# Mutating a minibinder against an Acidobacteriota acylphosphatase

The target is an acylphosphatase from Acidobacteriota: MCYHAALKPIARRYFVRGVVQGVGFRYYVQRHASELGIRGYTRNLEDGRVEVYATGSPRAMAELEGLLAKGPMRSSVRGVEAVEAALVEYKSFRIER

The starting minibinder has 63 residues: MKEKNAIIMGRFLTLTLDDDGELEVYDADGNVLFEFEVDTDNDPEEELQDAIIFLEDYYAERQ

The site includes a target helix carrying R26, Y27, Y28, Q30 and R31, a strand leading to the terminal R97, and loops around V23 and M73. The binder's fourth strand pairs with the backbone of target I95, while its helix lies across target Y27 and offers acidic side chains to target R26 and R74.

All structures and binding outcomes here are computed predictions, with no experiment behind them. Each design is made from the current lead, initially the starting sequence.

## 1. D39W+E47R

Binder loop residue D39 hydrogen bonds through its backbone to target I95 and sits near the like-charged E96. On the binder helix, E47 forms a salt bridge with target R26 and hydrogen bonds to Y27.

The D39W+E47R form is predicted to perform worse than the starting design. The binder adopts a different pose, with W39 against target K8, P9 and E89, and R47 lacking a steady partner. Repulsion from target R26 is a plausible cause, though the bulky tryptophan may contribute.

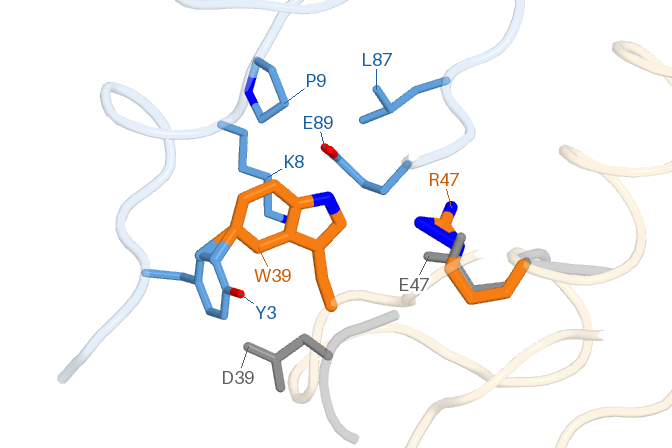
D39W+E47R near target K8, P9 and E89, with the old binder laid onto the new pose (old side chains gray, new orange, target residues blue). Only one of the repeated predictions is pictured each time, with dashes for its possible hydrogen bonds; some don't hold up in repeat predictions, and the text doesn't count them.

## 2. T40P+D41E

Neither T40 nor D41, in the loop before the binder helix, has a steady target contact. Predicted affinity improves with T40P+D41E, and this becomes the current lead.

P40 only grazes target R94, and E41 has no consistent partner. Binder D39 is no longer close to target E96, while binder E46 loses its salt bridge to target R97. Proline may stiffen the loop in a shape that eases charge repulsion, but neither mutation is tested alone.

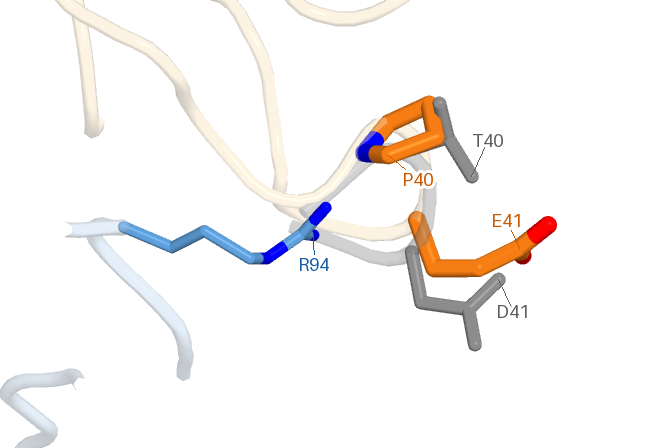
T40P+D41E beside target R94.

## 3. E56Q

Binder helix residue E56 forms a salt bridge with target R74. In the model, the E56Q variant binds about as well as the current lead, and it is not kept.

Q56 hydrogen bonds to the same arginine, although binder I53 loses touch with it. A neutral polar contact seems an adequate substitute for this charge pair.

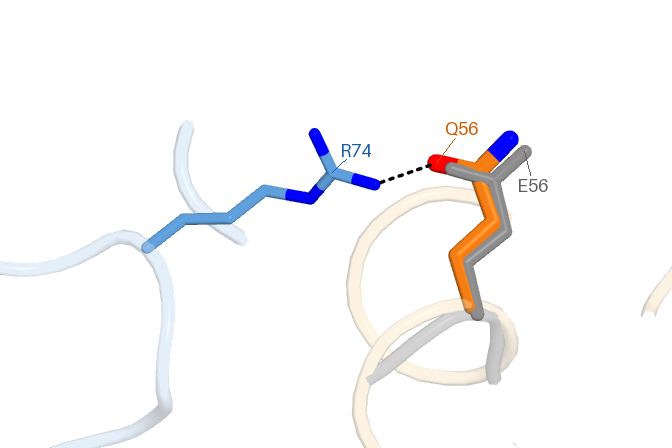
E56Q beside target R74.

## 4. E47Q

Binder E47 pairs with target R26 and hydrogen bonds to Y27. Glutamine keeps its shape and removes its charge. The model's verdict on E47Q is severely impaired binding.

Q47 retains the hydrogen bonding to target Y27, and binder V38 gains contact with target I95, but the salt bridge is gone. The charge facing target R26 therefore appears to matter far more than the one removed by the same substitution at binder position 56.

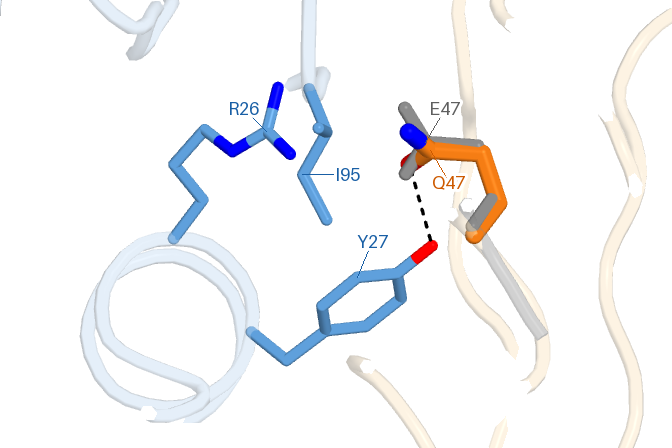
E47Q with target R26, Y27 and I95.

## 5. N42L

Binder loop residue N42 rests against target R97. With N42L applied, binding is expected to be enhanced, and the mutation joins T40P+D41E in the current lead.

L42 still lies against that arginine. Binder D39 now touches it too and hydrogen bonds to its backbone, and binder V38 reaches target I95, although binder F36, E47 and D57 give up some contacts. Leucine may suit the aliphatic stretch of the arginine side chain, helping to settle the loop against the target's end.

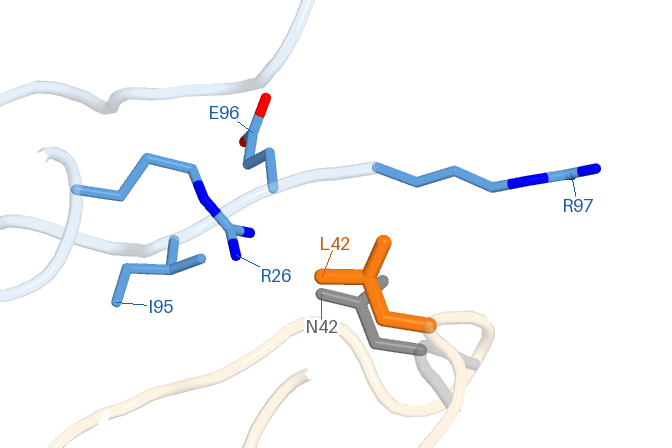
N42L among target R26, I95, E96 and R97.

## 6. A51P

A51 sits within the binder helix, against target Y27. For the binder carrying A51P, predicted association is strongly disfavored relative to the current lead.

P51 still meets the tyrosine, but contacts shift elsewhere: binder F34 leaves target R31, and binder D39 and E41 lose their polar links to target R97. Proline lacks the amide hydrogen a helix needs, so it probably distorts the helix and changes how the binder sits.

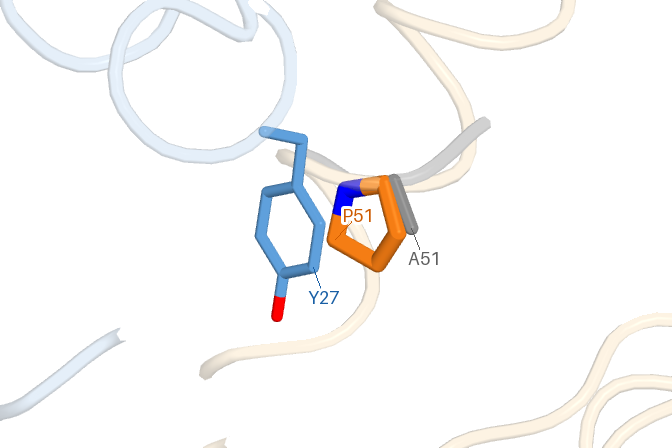
A51P beside target Y27.

## 7. I53A

I53, on the binder helix, touches target V23 and R74. The I53A form is predicted to perform on a par with the current lead, which stays unchanged.

A53 still reaches target V23. Binder D57 exchanges its salt bridge to target R74 for contacts with P72 and the M73 backbone. Either the larger side chain contributes little or the rearrangement compensates for its loss.

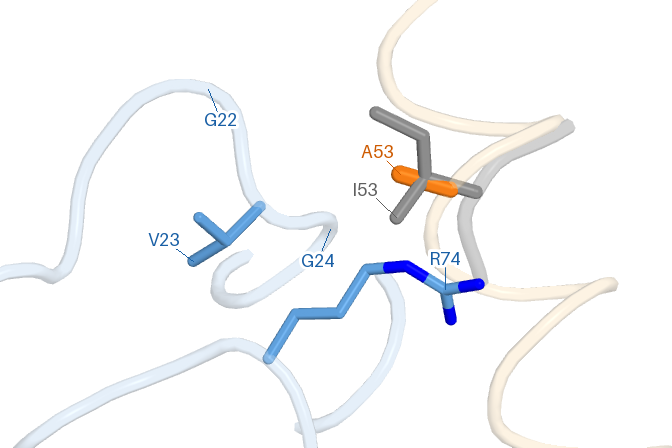
I53A with target G22, V23, G24 and R74.

## 8. L42E+F54L

Binder L42 lies against target R97, while F54 on the binder helix spans target Y27, Y28 and R31. Computed affinity worsens sharply with L42E+F54L.

The model cannot place this binder reliably, so there are no new contacts to interpret. Leucine may cover the target's aromatic patch poorly, or another carboxylate may upset an already acidic binder loop. The two effects cannot be separated.

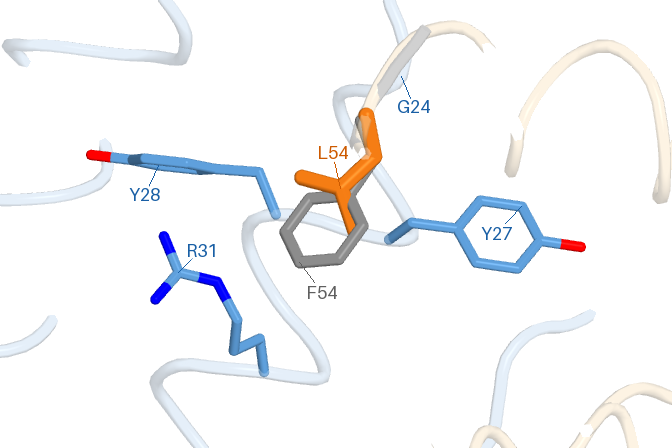
F54L with target G24, Y27, Y28 and R31.

## 9. E37H

On the binder's fourth strand, E37 hydrogen bonds to target S92, lies along R94 and pairs with the I95 backbone. The E37H variant is predicted to bind about equally well and is not carried forward.

H37 loses the bond to target S92 but keeps the rest. This suggests that backbone pairing matters more here than side-chain charge.

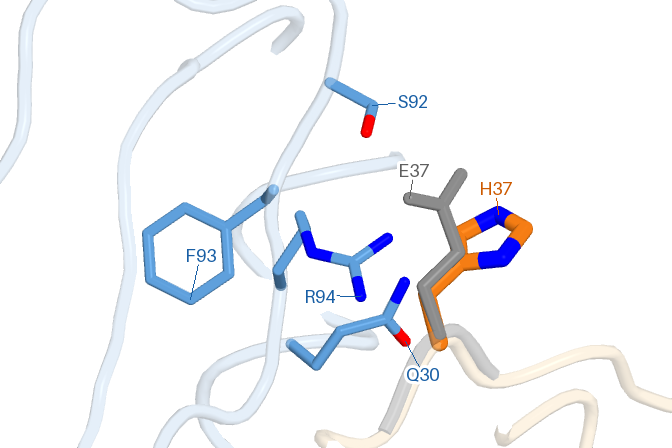
E37H near target Q30, S92, F93 and R94.

## 10. L42I+E56M

Binder L42 contacts target R97, and binder E56 lies against target R74 in a salt bridge. For L42I+E56M, the model reports greatly impaired binding.

I42 touches target E96 and R97, while M56 only brushes target R74. Binder D39 loses its hydrogen bond to the target R97 backbone, and binder D50 loses those to target V23 and G24. Since E56Q was tolerated, the β-branched isoleucine is a reasonable suspect, but neither mutation is isolated.

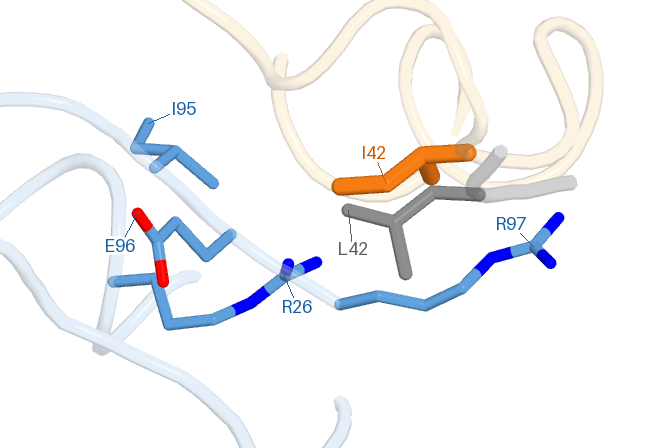
L42I among target R26, I95, E96 and R97.

## 11. D39S

Binder D39 pairs with the target I95 backbone, touches E96 and R97, and hydrogen bonds to the R97 backbone. With D39S applied, predicted binding is maintained, and the current lead stands.

S39 keeps the target I95 and E96 contacts but lets go of R97. The main-chain pairing, which serine supplies equally well, is probably this position's chief contribution.

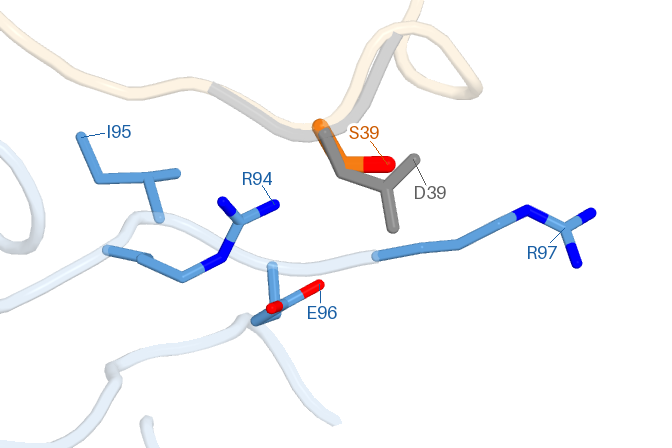
D39S alongside target R94, I95, E96 and R97.

## 12. I53A+E56L

Binder I53 touches target V23 and R74, and binder E56 pairs with that same arginine. For the binder carrying I53A+E56L, modelled association is on par with the current lead, so neither mutation is kept.

A53 stays by target V23 and L56 leans against target R74. Binder D57 again turns to target P72 and M73. Neither binder position 56 nor 57 now forms a salt bridge to target R74, suggesting that this arginine does not need an acidic partner.

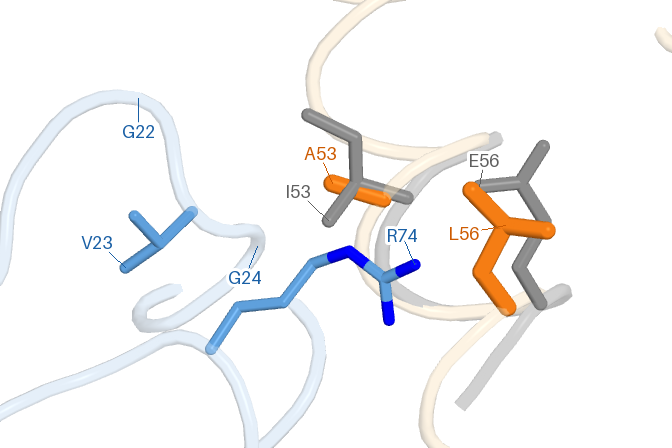
I53A+E56L with target G22, V23, G24 and R74.

## 13. L42Y

Here binder L42, which rests against target R97, becomes aromatic. The L42Y form is predicted to perform far worse than the current lead.

Y42 still contacts the arginine, but binder D39 and E41 lose their polar links to it, and binder V38 leaves target I95. Much of the rearrangement seen with N42L is reversed. The ring may be too bulky for the loop to sit closely, implying that shape matters here as well as hydrophobicity.

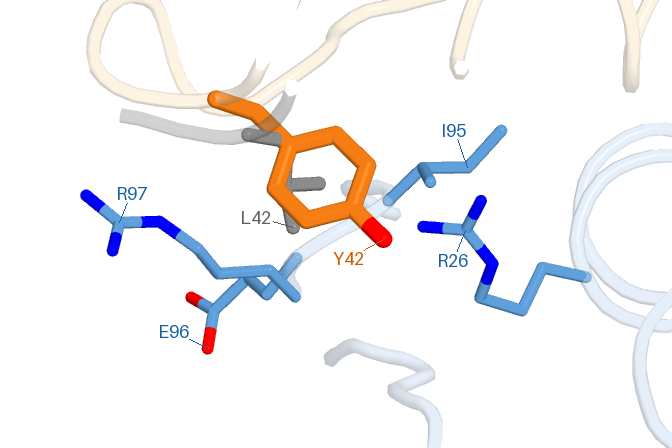
L42Y among target R26, I95, E96 and R97.

## 14. D57S

D57, late in the binder helix, touches target M73 and forms a salt bridge with R74. Predicted affinity improves with D57S, which is added to the current lead.

S57 only skims target P72, M73 and R74, but binder F54 now reaches target G24 and binder A60 meets target M73. A smaller, neutral side chain may let the helix settle closer to these loops, outweighing the lost salt bridge.

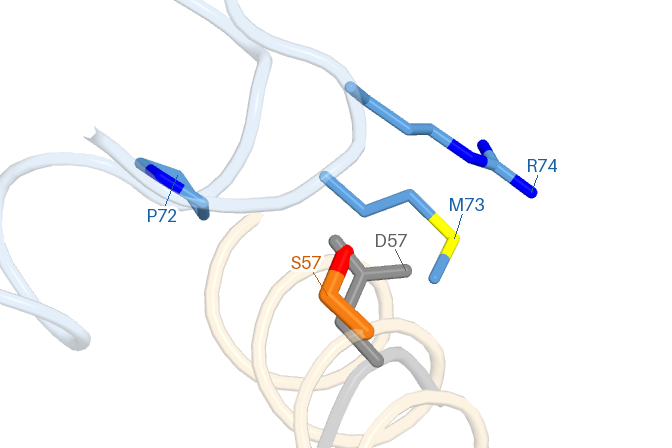
D57S beside target P72, M73 and R74.

## 15. V38L

V38, on the binder's fourth strand, contacts target Y27 and I95. The V38L variant binds about equally well in the model, so valine stays.

L38 keeps the same partners, and binder L42 gains contact with target I95 and E96. There seems to be room for a slightly larger aliphatic residue, though the added contacts bring no clear benefit.

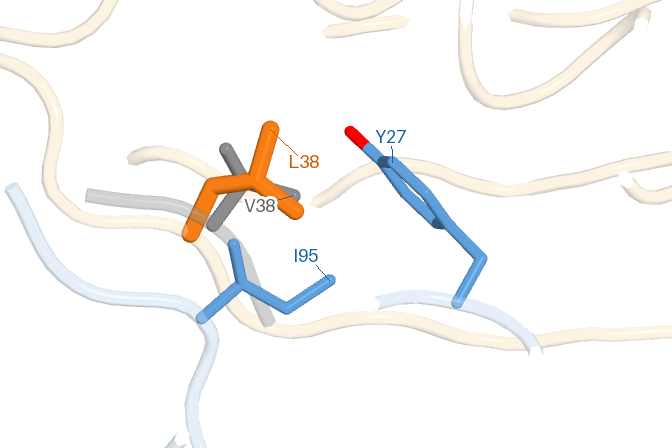
V38L with target Y27 and I95.

## 16. D39H

Binder D39 runs alongside target E96 and R97, hydrogen bonding to the I95 and R97 backbones. The model returns essentially unaltered binding for D39H, which is not retained.

H39 preserves the pairing with target I95, touches E96 and hydrogen bonds to R97. As with serine, an intact backbone interaction probably explains the tolerance.

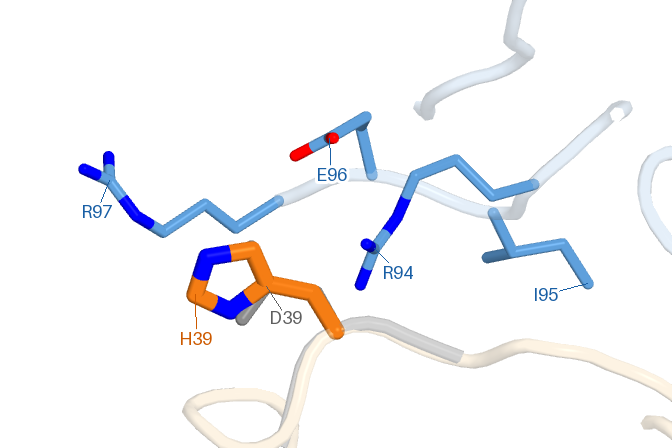
D39H alongside target R94, I95, E96 and R97.

## 17. L23I

L23, on the binder's third strand, touches target Y27. With L23I applied, binding is expected to be maintained, and the current lead is unchanged.

I23 meets the same tyrosine. Binder E47 gains a backbone hydrogen bond to it, while binder D39 loses its bond to the target R97 backbone. Either aliphatic shape appears to serve here.

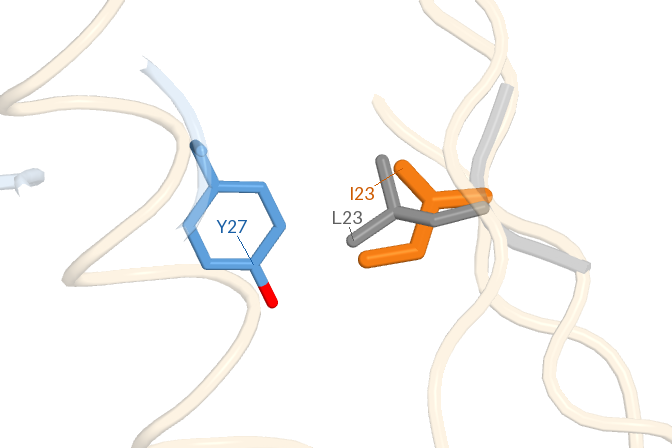
L23I beside target Y27.

## The final design and what this target wants

The best design carries T40P+D41E+N42L+D57S. It is predicted to bind far better than the start, with a confidently modelled interface.

Final sequence: MKEKNAIIMGRFLTLTLDDDGELEVYDADGNVLFEFEVDPELDPEEELQDAIIFLESYYAERQ

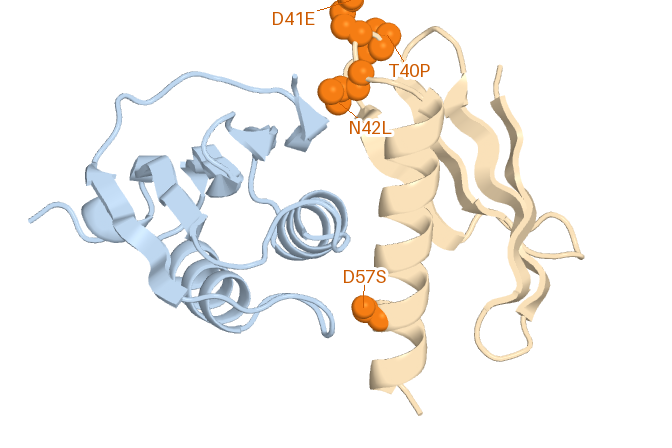
The final complex, with the target pale blue, the binder pale orange and side chains that differ from the start as orange spheres.

The predictions favor a hydrophobic surround for target Y27, supplied by binder L23, F36, V38, A51 and F54. Conservative aliphatic swaps are tolerated at positions 23 and 38. Keeping F54 is prudent, though it was only changed alongside another mutation.

Negative charge is favored opposite target R26, where binder E47 and D50 form salt bridges, with direct evidence for E47. Near target R74 it appears dispensable: binder position 56 accepts glutamine, and position 57 does better with a small, neutral serine.

Binder positions 37 and 39 accept some side-chain variety while their backbones stay paired with target I95. In the following loop, the predictions favor P40 with E41, and leucine at position 42 against target R97.

They argue against neutralizing binder E47, putting proline at helix position 51, or placing tyrosine at 42. Arginine at 47 and glutamate or isoleucine at 42 also look risky, although each was seen only in a double mutant.